# Side-chain chemistry at a minibinder interface with a head-tail joining protein

A binder at this site must cover exposed hydrophobic side chains while accommodating the backbone polar groups and charged residues beside them. The target is a head-tail joining protein from a viral metagenome, and an 87-residue minibinder meets it through helices 2 and 3. All structures and binding outcomes here are computed predictions, and none comes from an assay.

Target sequence: MSEPAVLELELPLERFNMVAAGLQFVIGRPDTEEWLYLLWDKHFDEVLCRCGDMTARVKCVRVFYDDHIKLNKWRIELGKVIATENWGEANPVDIILESTVLG

Starting binder sequence: NEEFTLEEFQRKFSELKTLAAEAAEGGMSDDDYEELLDLLNDFSQRFYRQYKKYSGKNSKKLAKALKSLLREQRDVARDFMENYFRQ

Substitutions always refer to the binder. Each variant is built on, and compared with, the best design so far, called the reference.

## 1. S44Y and A77V

Binder S44, in helix 2, hydrogen-bonds to the backbone of target L23, while A77, in helix 3, rests against target F25. If we introduce S44Y and A77V, we see far looser predicted binding. No reliable pose emerges. Crowding is plausible, but neither enlargement is tested alone.

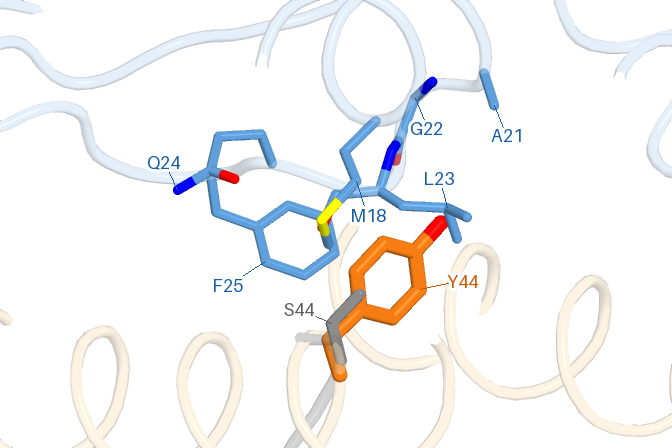
S44Y overlaid on the reference pose, with the old side chain gray, the new one orange and target residues, including L23 and F25, blue. These views use one predicted model apiece and draw its polar contacts as dashes; the discussion ignores those that don't recur across predictions.

## 2. R74Q

Binder R74, in helix 3, lies against target G22 and L23 and hydrogen-bonds to T100. R74Q is a predicted loss for binding. The pose shifts, and glutamine bonds to the backbone of target A21 instead, probably too little to replace the longer arginine's contacts.

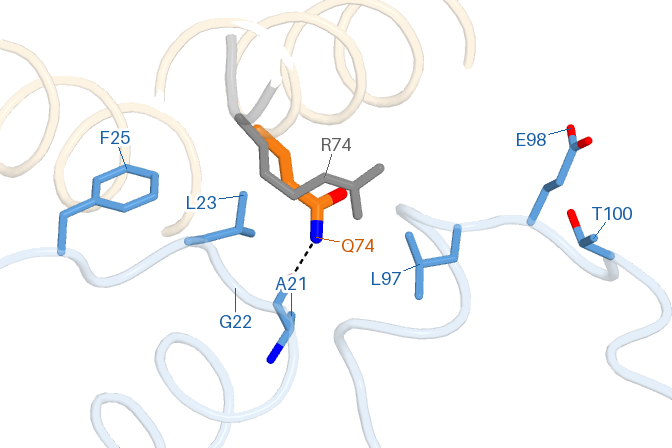
R74Q beside target A21, G22, L23 and T100.

## 3. L37P and R78I

Binder L37, in helix 2, contacts target V26 and E77. Binder R78, in helix 3, meets target F25 and bonds to the backbone of L78 and G79. Should the binder carry L37P and R78I, its affinity is expected to fall. Proline retains only target E77, and isoleucine meets K80. Helix strain and lost hydrogen bonds could both contribute.

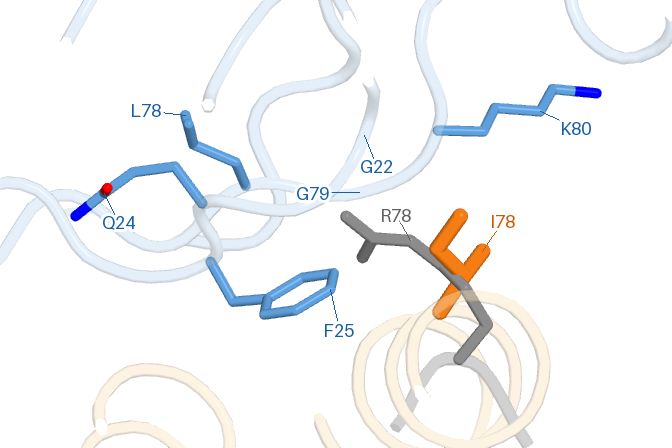
R78I near target F25, L78, G79 and K80.

## 4. F43Y and S44A

Binder F43, in helix 2, has no persistent target contact, whereas S44 bonds to the target L23 backbone. When F43Y and S44A enter the reference, predicted binding is greatly weakened. Without a dependable pose, the contacts cannot show which substitution is responsible.

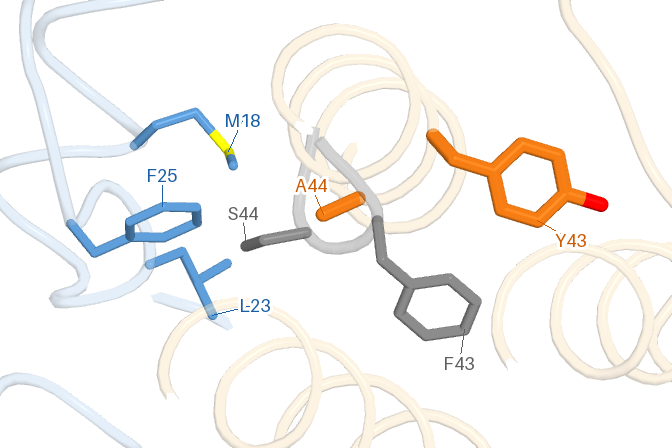
S44A and F43Y with target M18, L23 and F25.

## 5. L37K

Binder L37 sits against target V26 and E77. The verdict on L37K is much poorer predicted binding. The complex has no well-defined arrangement. Although lysine could in principle pair with the glutamate, burying its charge beside valine probably costs more.

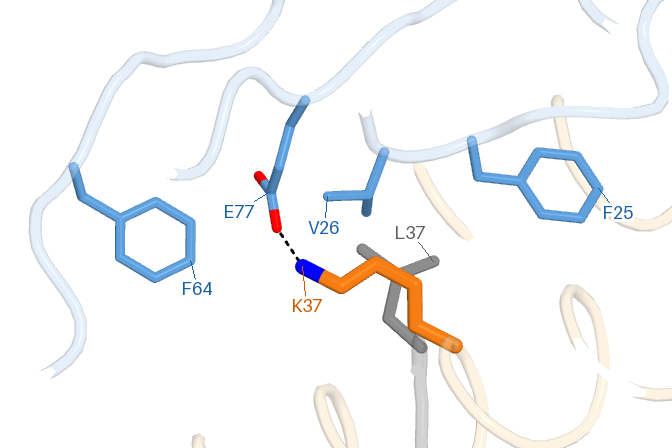
L37K near target F25, V26, F64 and E77.

## 6. L37F

L37F puts an aromatic ring in place of the same leucine, next to target V26 and E77. If we introduce it, modelled binding becomes far looser, with no credible pose. Together with the proline and lysine variants, this suggests that leucine's shape matters as well as its hydrophobicity.

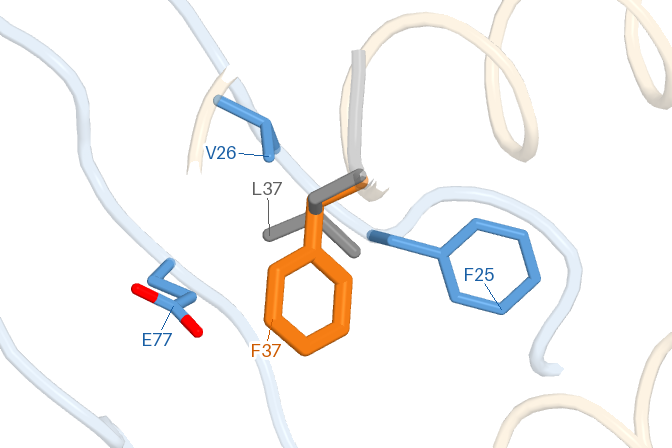
L37F overlaid on the reference pose beside target F25, V26 and E77.

## 7. N41Q and R78N

Binder N41, in helix 2, hydrogen-bonds to target Q24 and the backbone of F25 and V26. Binder R78 bonds to the backbone of target L78 and G79. N41Q with R78N is a predicted gain for binding, and becomes the reference.

Glutamine keeps asparagine's hydrogen-bond partners and also reaches the target L23 backbone. Binder N78 only grazes the target, while binder E82 gains a salt bridge to target K80. Glutamine's extra methylene may improve its reach, although the two substitutions are not separated.

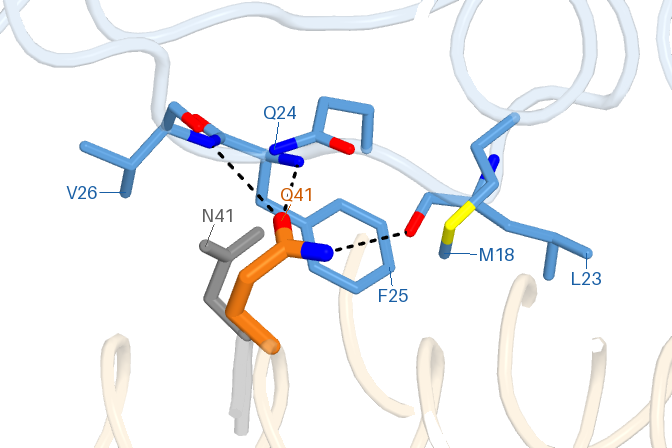
N41Q alongside target L23, Q24, F25 and V26.

## 8. D31K

Binder D31, in helix 2, only brushes target H68. Should the binder carry D31K, its predicted affinity holds about steady, and the reference stands. Lysine finds no lasting partner, consistent with a peripheral position.

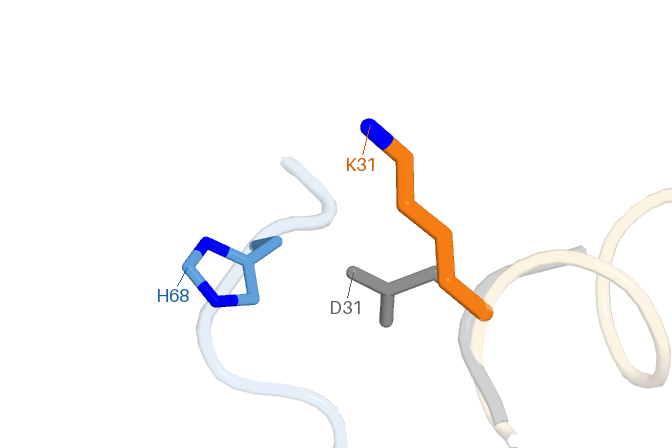
D31K with target H68.

## 9. S44A

Binder S44 still bonds to the target L23 backbone. When S44A alone enters the reference, predicted binding is improved, and the substitution is kept. Alanine gives up the hydrogen bond and nestles against target F25.

A small nonpolar group may suit this spot now that binder Q41 also bonds to that backbone. The loss in variant 4 could therefore reflect either F43Y or the earlier background.

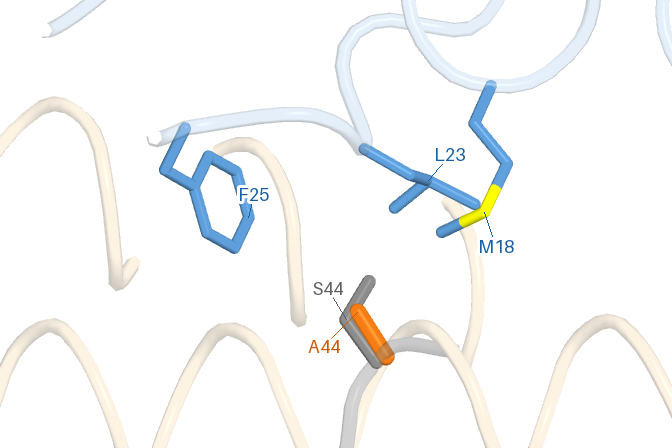
S44A beside target M18, L23 and F25.

## 10. L70I and F85L

In helix 3, binder L70 contacts target L23, and binder F85 contacts target V61 and R62. The net result of L70I with F85L is improved predicted binding, and both are carried forward.

In a shifted pose, isoleucine meets target I96 and leucine retains V61. Binder A44 gains contact with target L23, and binder Y48 bonds to target N17. The benefit may come from this overall reseating, and cannot be assigned to either substitution.

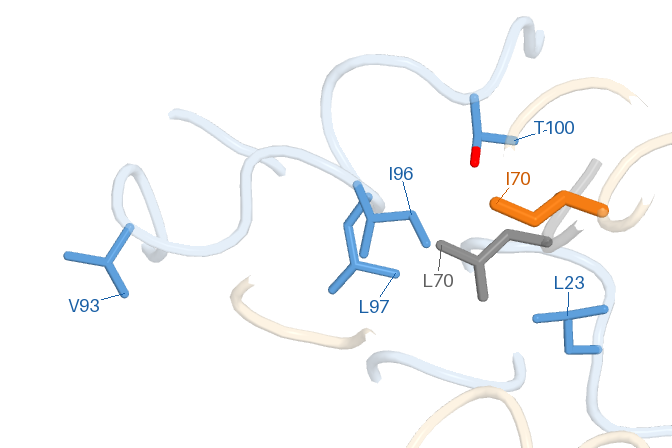
L70I among target L23, I96, L97 and T100.

## 11. A77S

The methyl group of binder A77 rests on target F25. If we introduce A77S, we see looser predicted binding. Serine still touches the ring, but the pose moves and binder Y48 loses its bond to target N17. A hydroxyl is probably less suited to this nonpolar contact.

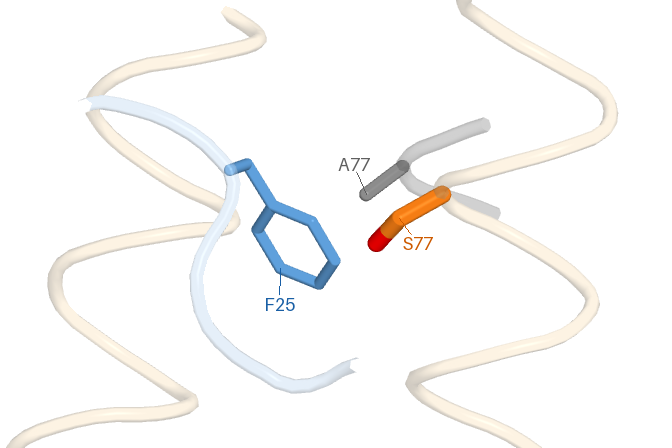
A77S beside target F25.

## 12. L40P

Binder L40, in helix 2, also lies against target F25. L40P is a large predicted loss for binding. No trustworthy pose remains, plausibly because proline lacks the amide hydrogen needed within a helix and distorts this central segment.

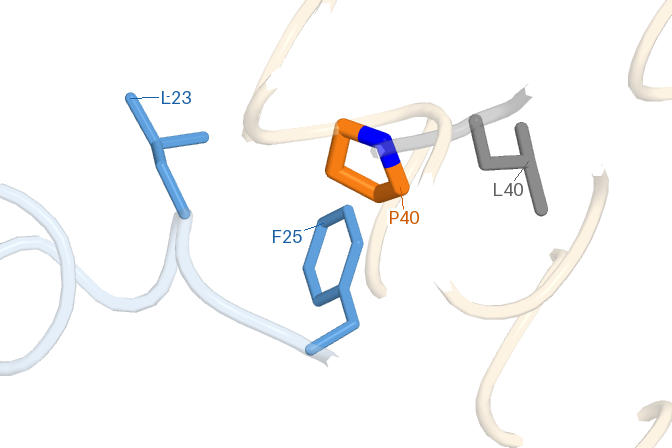
L40P overlaid on the reference pose near target L23 and F25.

## 13. L40W and K52M

Binder L40 contacts target F25, while binder K52, in a loop, skims target E14, D94 and I96. Should the binder carry L40W and K52M, its affinity is expected to fall. Methionine grazes target N91. Tryptophan still meets target F25, but binder Q41 and A44 lose their packing against it. The bulky indole may displace them, though K52M could also contribute.

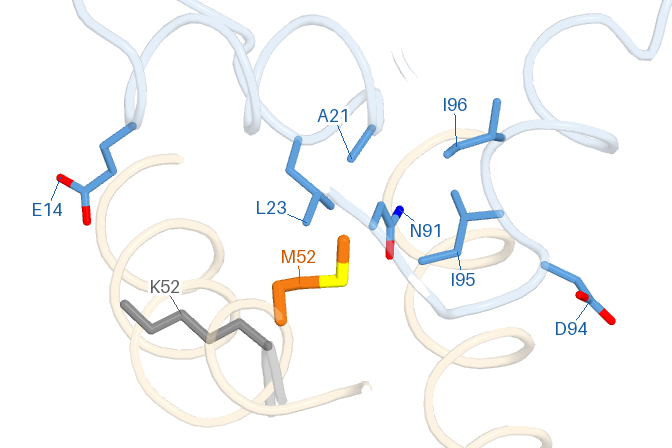
K52M with target E14, N91, D94 and I96.

## 14. F47Y and I70Q

Target I96 is touched lightly by binder F47, in helix 2, and more fully by binder I70. When F47Y and I70Q enter the reference, computed binding is sharply weakened, leaving no reliable pose. Both add polarity near a hydrophobic side chain, and either could be responsible.

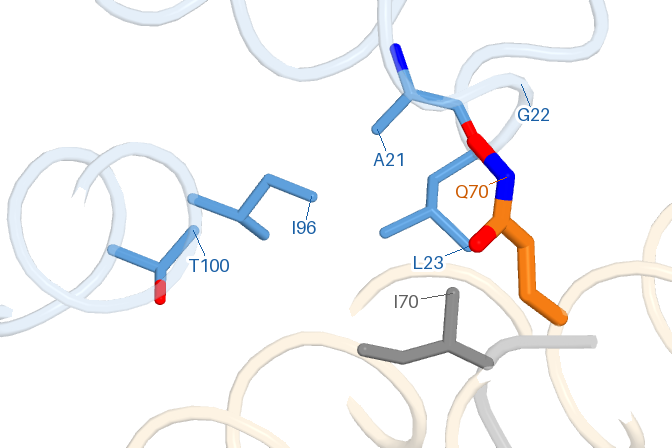
I70Q near target L23, I96 and T100.

## 15. Q41N and F47Q

Binder Q41 hydrogen-bonds along target L23 to V26, and binder F47 brushes target I96. The verdict on Q41N with F47Q is much poorer predicted binding. Asparagine lacks the backbone bonds to target L23 and V26, and binder Q47 makes no stable target contact. Shorter reach fits variant 7, but removing phenylalanine might also disturb the binder's own packing.

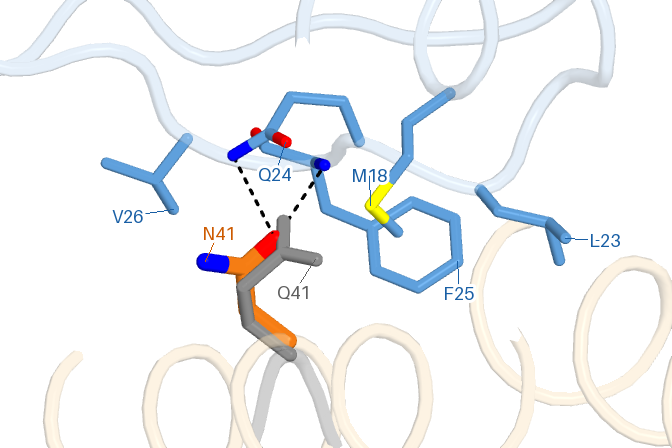
Q41N alongside target L23, Q24, F25 and V26.

## 16. E34K

Binder E34, in helix 2, forms salt bridges with target R62 and R75, touches F64 and lies near the like-charged E77. If we introduce E34K, predicted binding stays about level, so the reference is retained. Lysine keeps target F64 and pairs with D66, while binder D30 pairs with target R62. This mixed-charge patch apparently accommodates either sign.

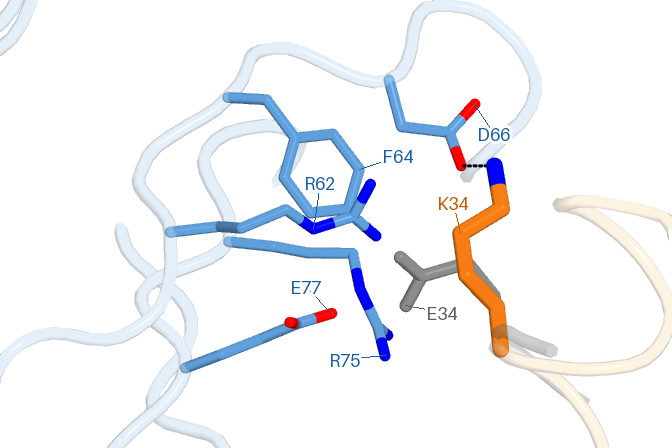
E34K among target R62, F64, D66, R75 and E77.

## 17. K52Y and Y84D

Binder K52 skims target E14, D94 and I96, and binder Y84, in helix 3, just reaches target R62. K52Y with Y84D is a large predicted loss for binding. Neither new residue holds a target contact, the pose shifts, and binder K67, I70 and Q73 lose their packing on target S99, I96 and L23, respectively. The faint original contacts do not explain so large an effect.

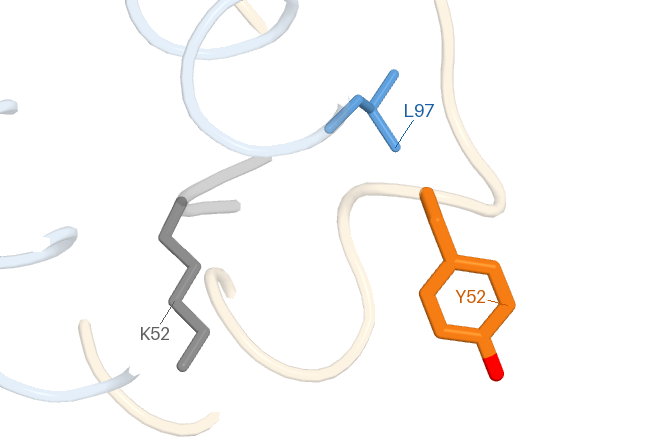
K52Y near target L97, with the old binder overlaid on the new pose.

## 18. L37K and I70Y

Binder L37 contacts target V26 and E77, and binder I70 contacts target I96. Should the binder carry L37K and I70Y, its predicted affinity falls steeply, and no dependable pose is found. L37K was damaging alone in an earlier reference and may suffice here, leaving tyrosine's effect unknown.

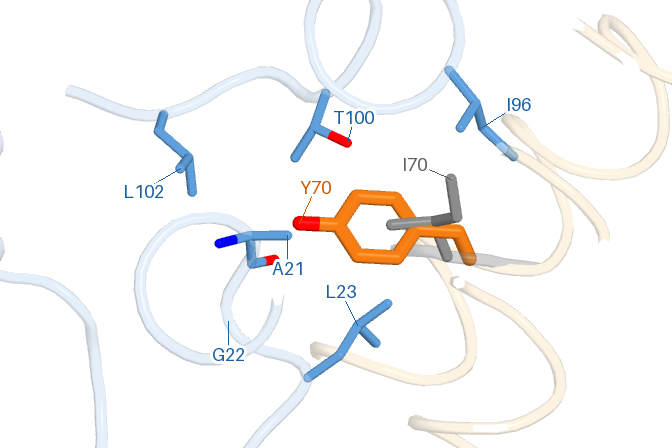
I70Y overlaid on the reference pose near target L23, I96 and T100.

## The resulting design and the target's preferences

The best design overall is variant 10, which carries N41Q, S44A, L70I, R78N and F85L. It is predicted to bind far better than the start, with a confidently modelled interface.

Final binder sequence: NEEFTLEEFQRKFSELKTLAAEAAEGGMSDDDYEELLDLLQDFAQRFYRQYKKYSGKNSKKLAKALKSLIREQRDVANDFMENYLRQ

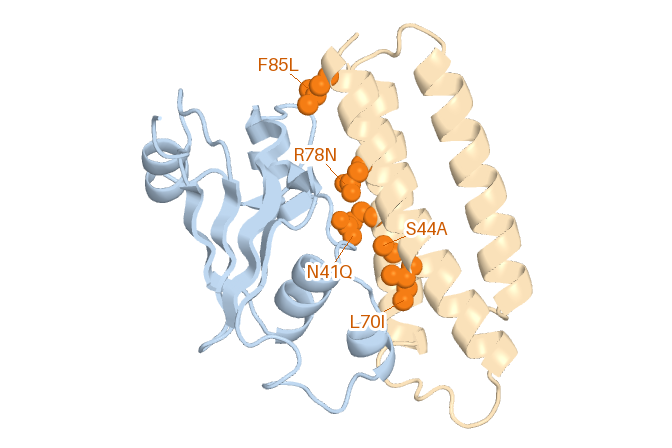
The final complex, with the target pale blue, the binder pale orange and side chains that differ from the start as orange spheres.

The predictions favor a closely fitted nonpolar surface around target L23, F25 and V26, with leucine at binder positions 37 and 40 and alanine at 44 and 77. Within it, they favor glutamine at 41 to bond with the target backbone. Binder I70 and L85 extend the packing to target I96 and V61, although these two, like Q41, are supported only by paired substitutions. Arginine is preferred to glutamine at binder position 74, while 31 and 34 tolerate either charge.

The predictions argue against proline in helix 2, lysine or phenylalanine at 37, and serine at 77. Less certainly, because other substitutions accompany them, they also disfavor large aromatics at 40 and 44 and polar side chains at 47 and 70.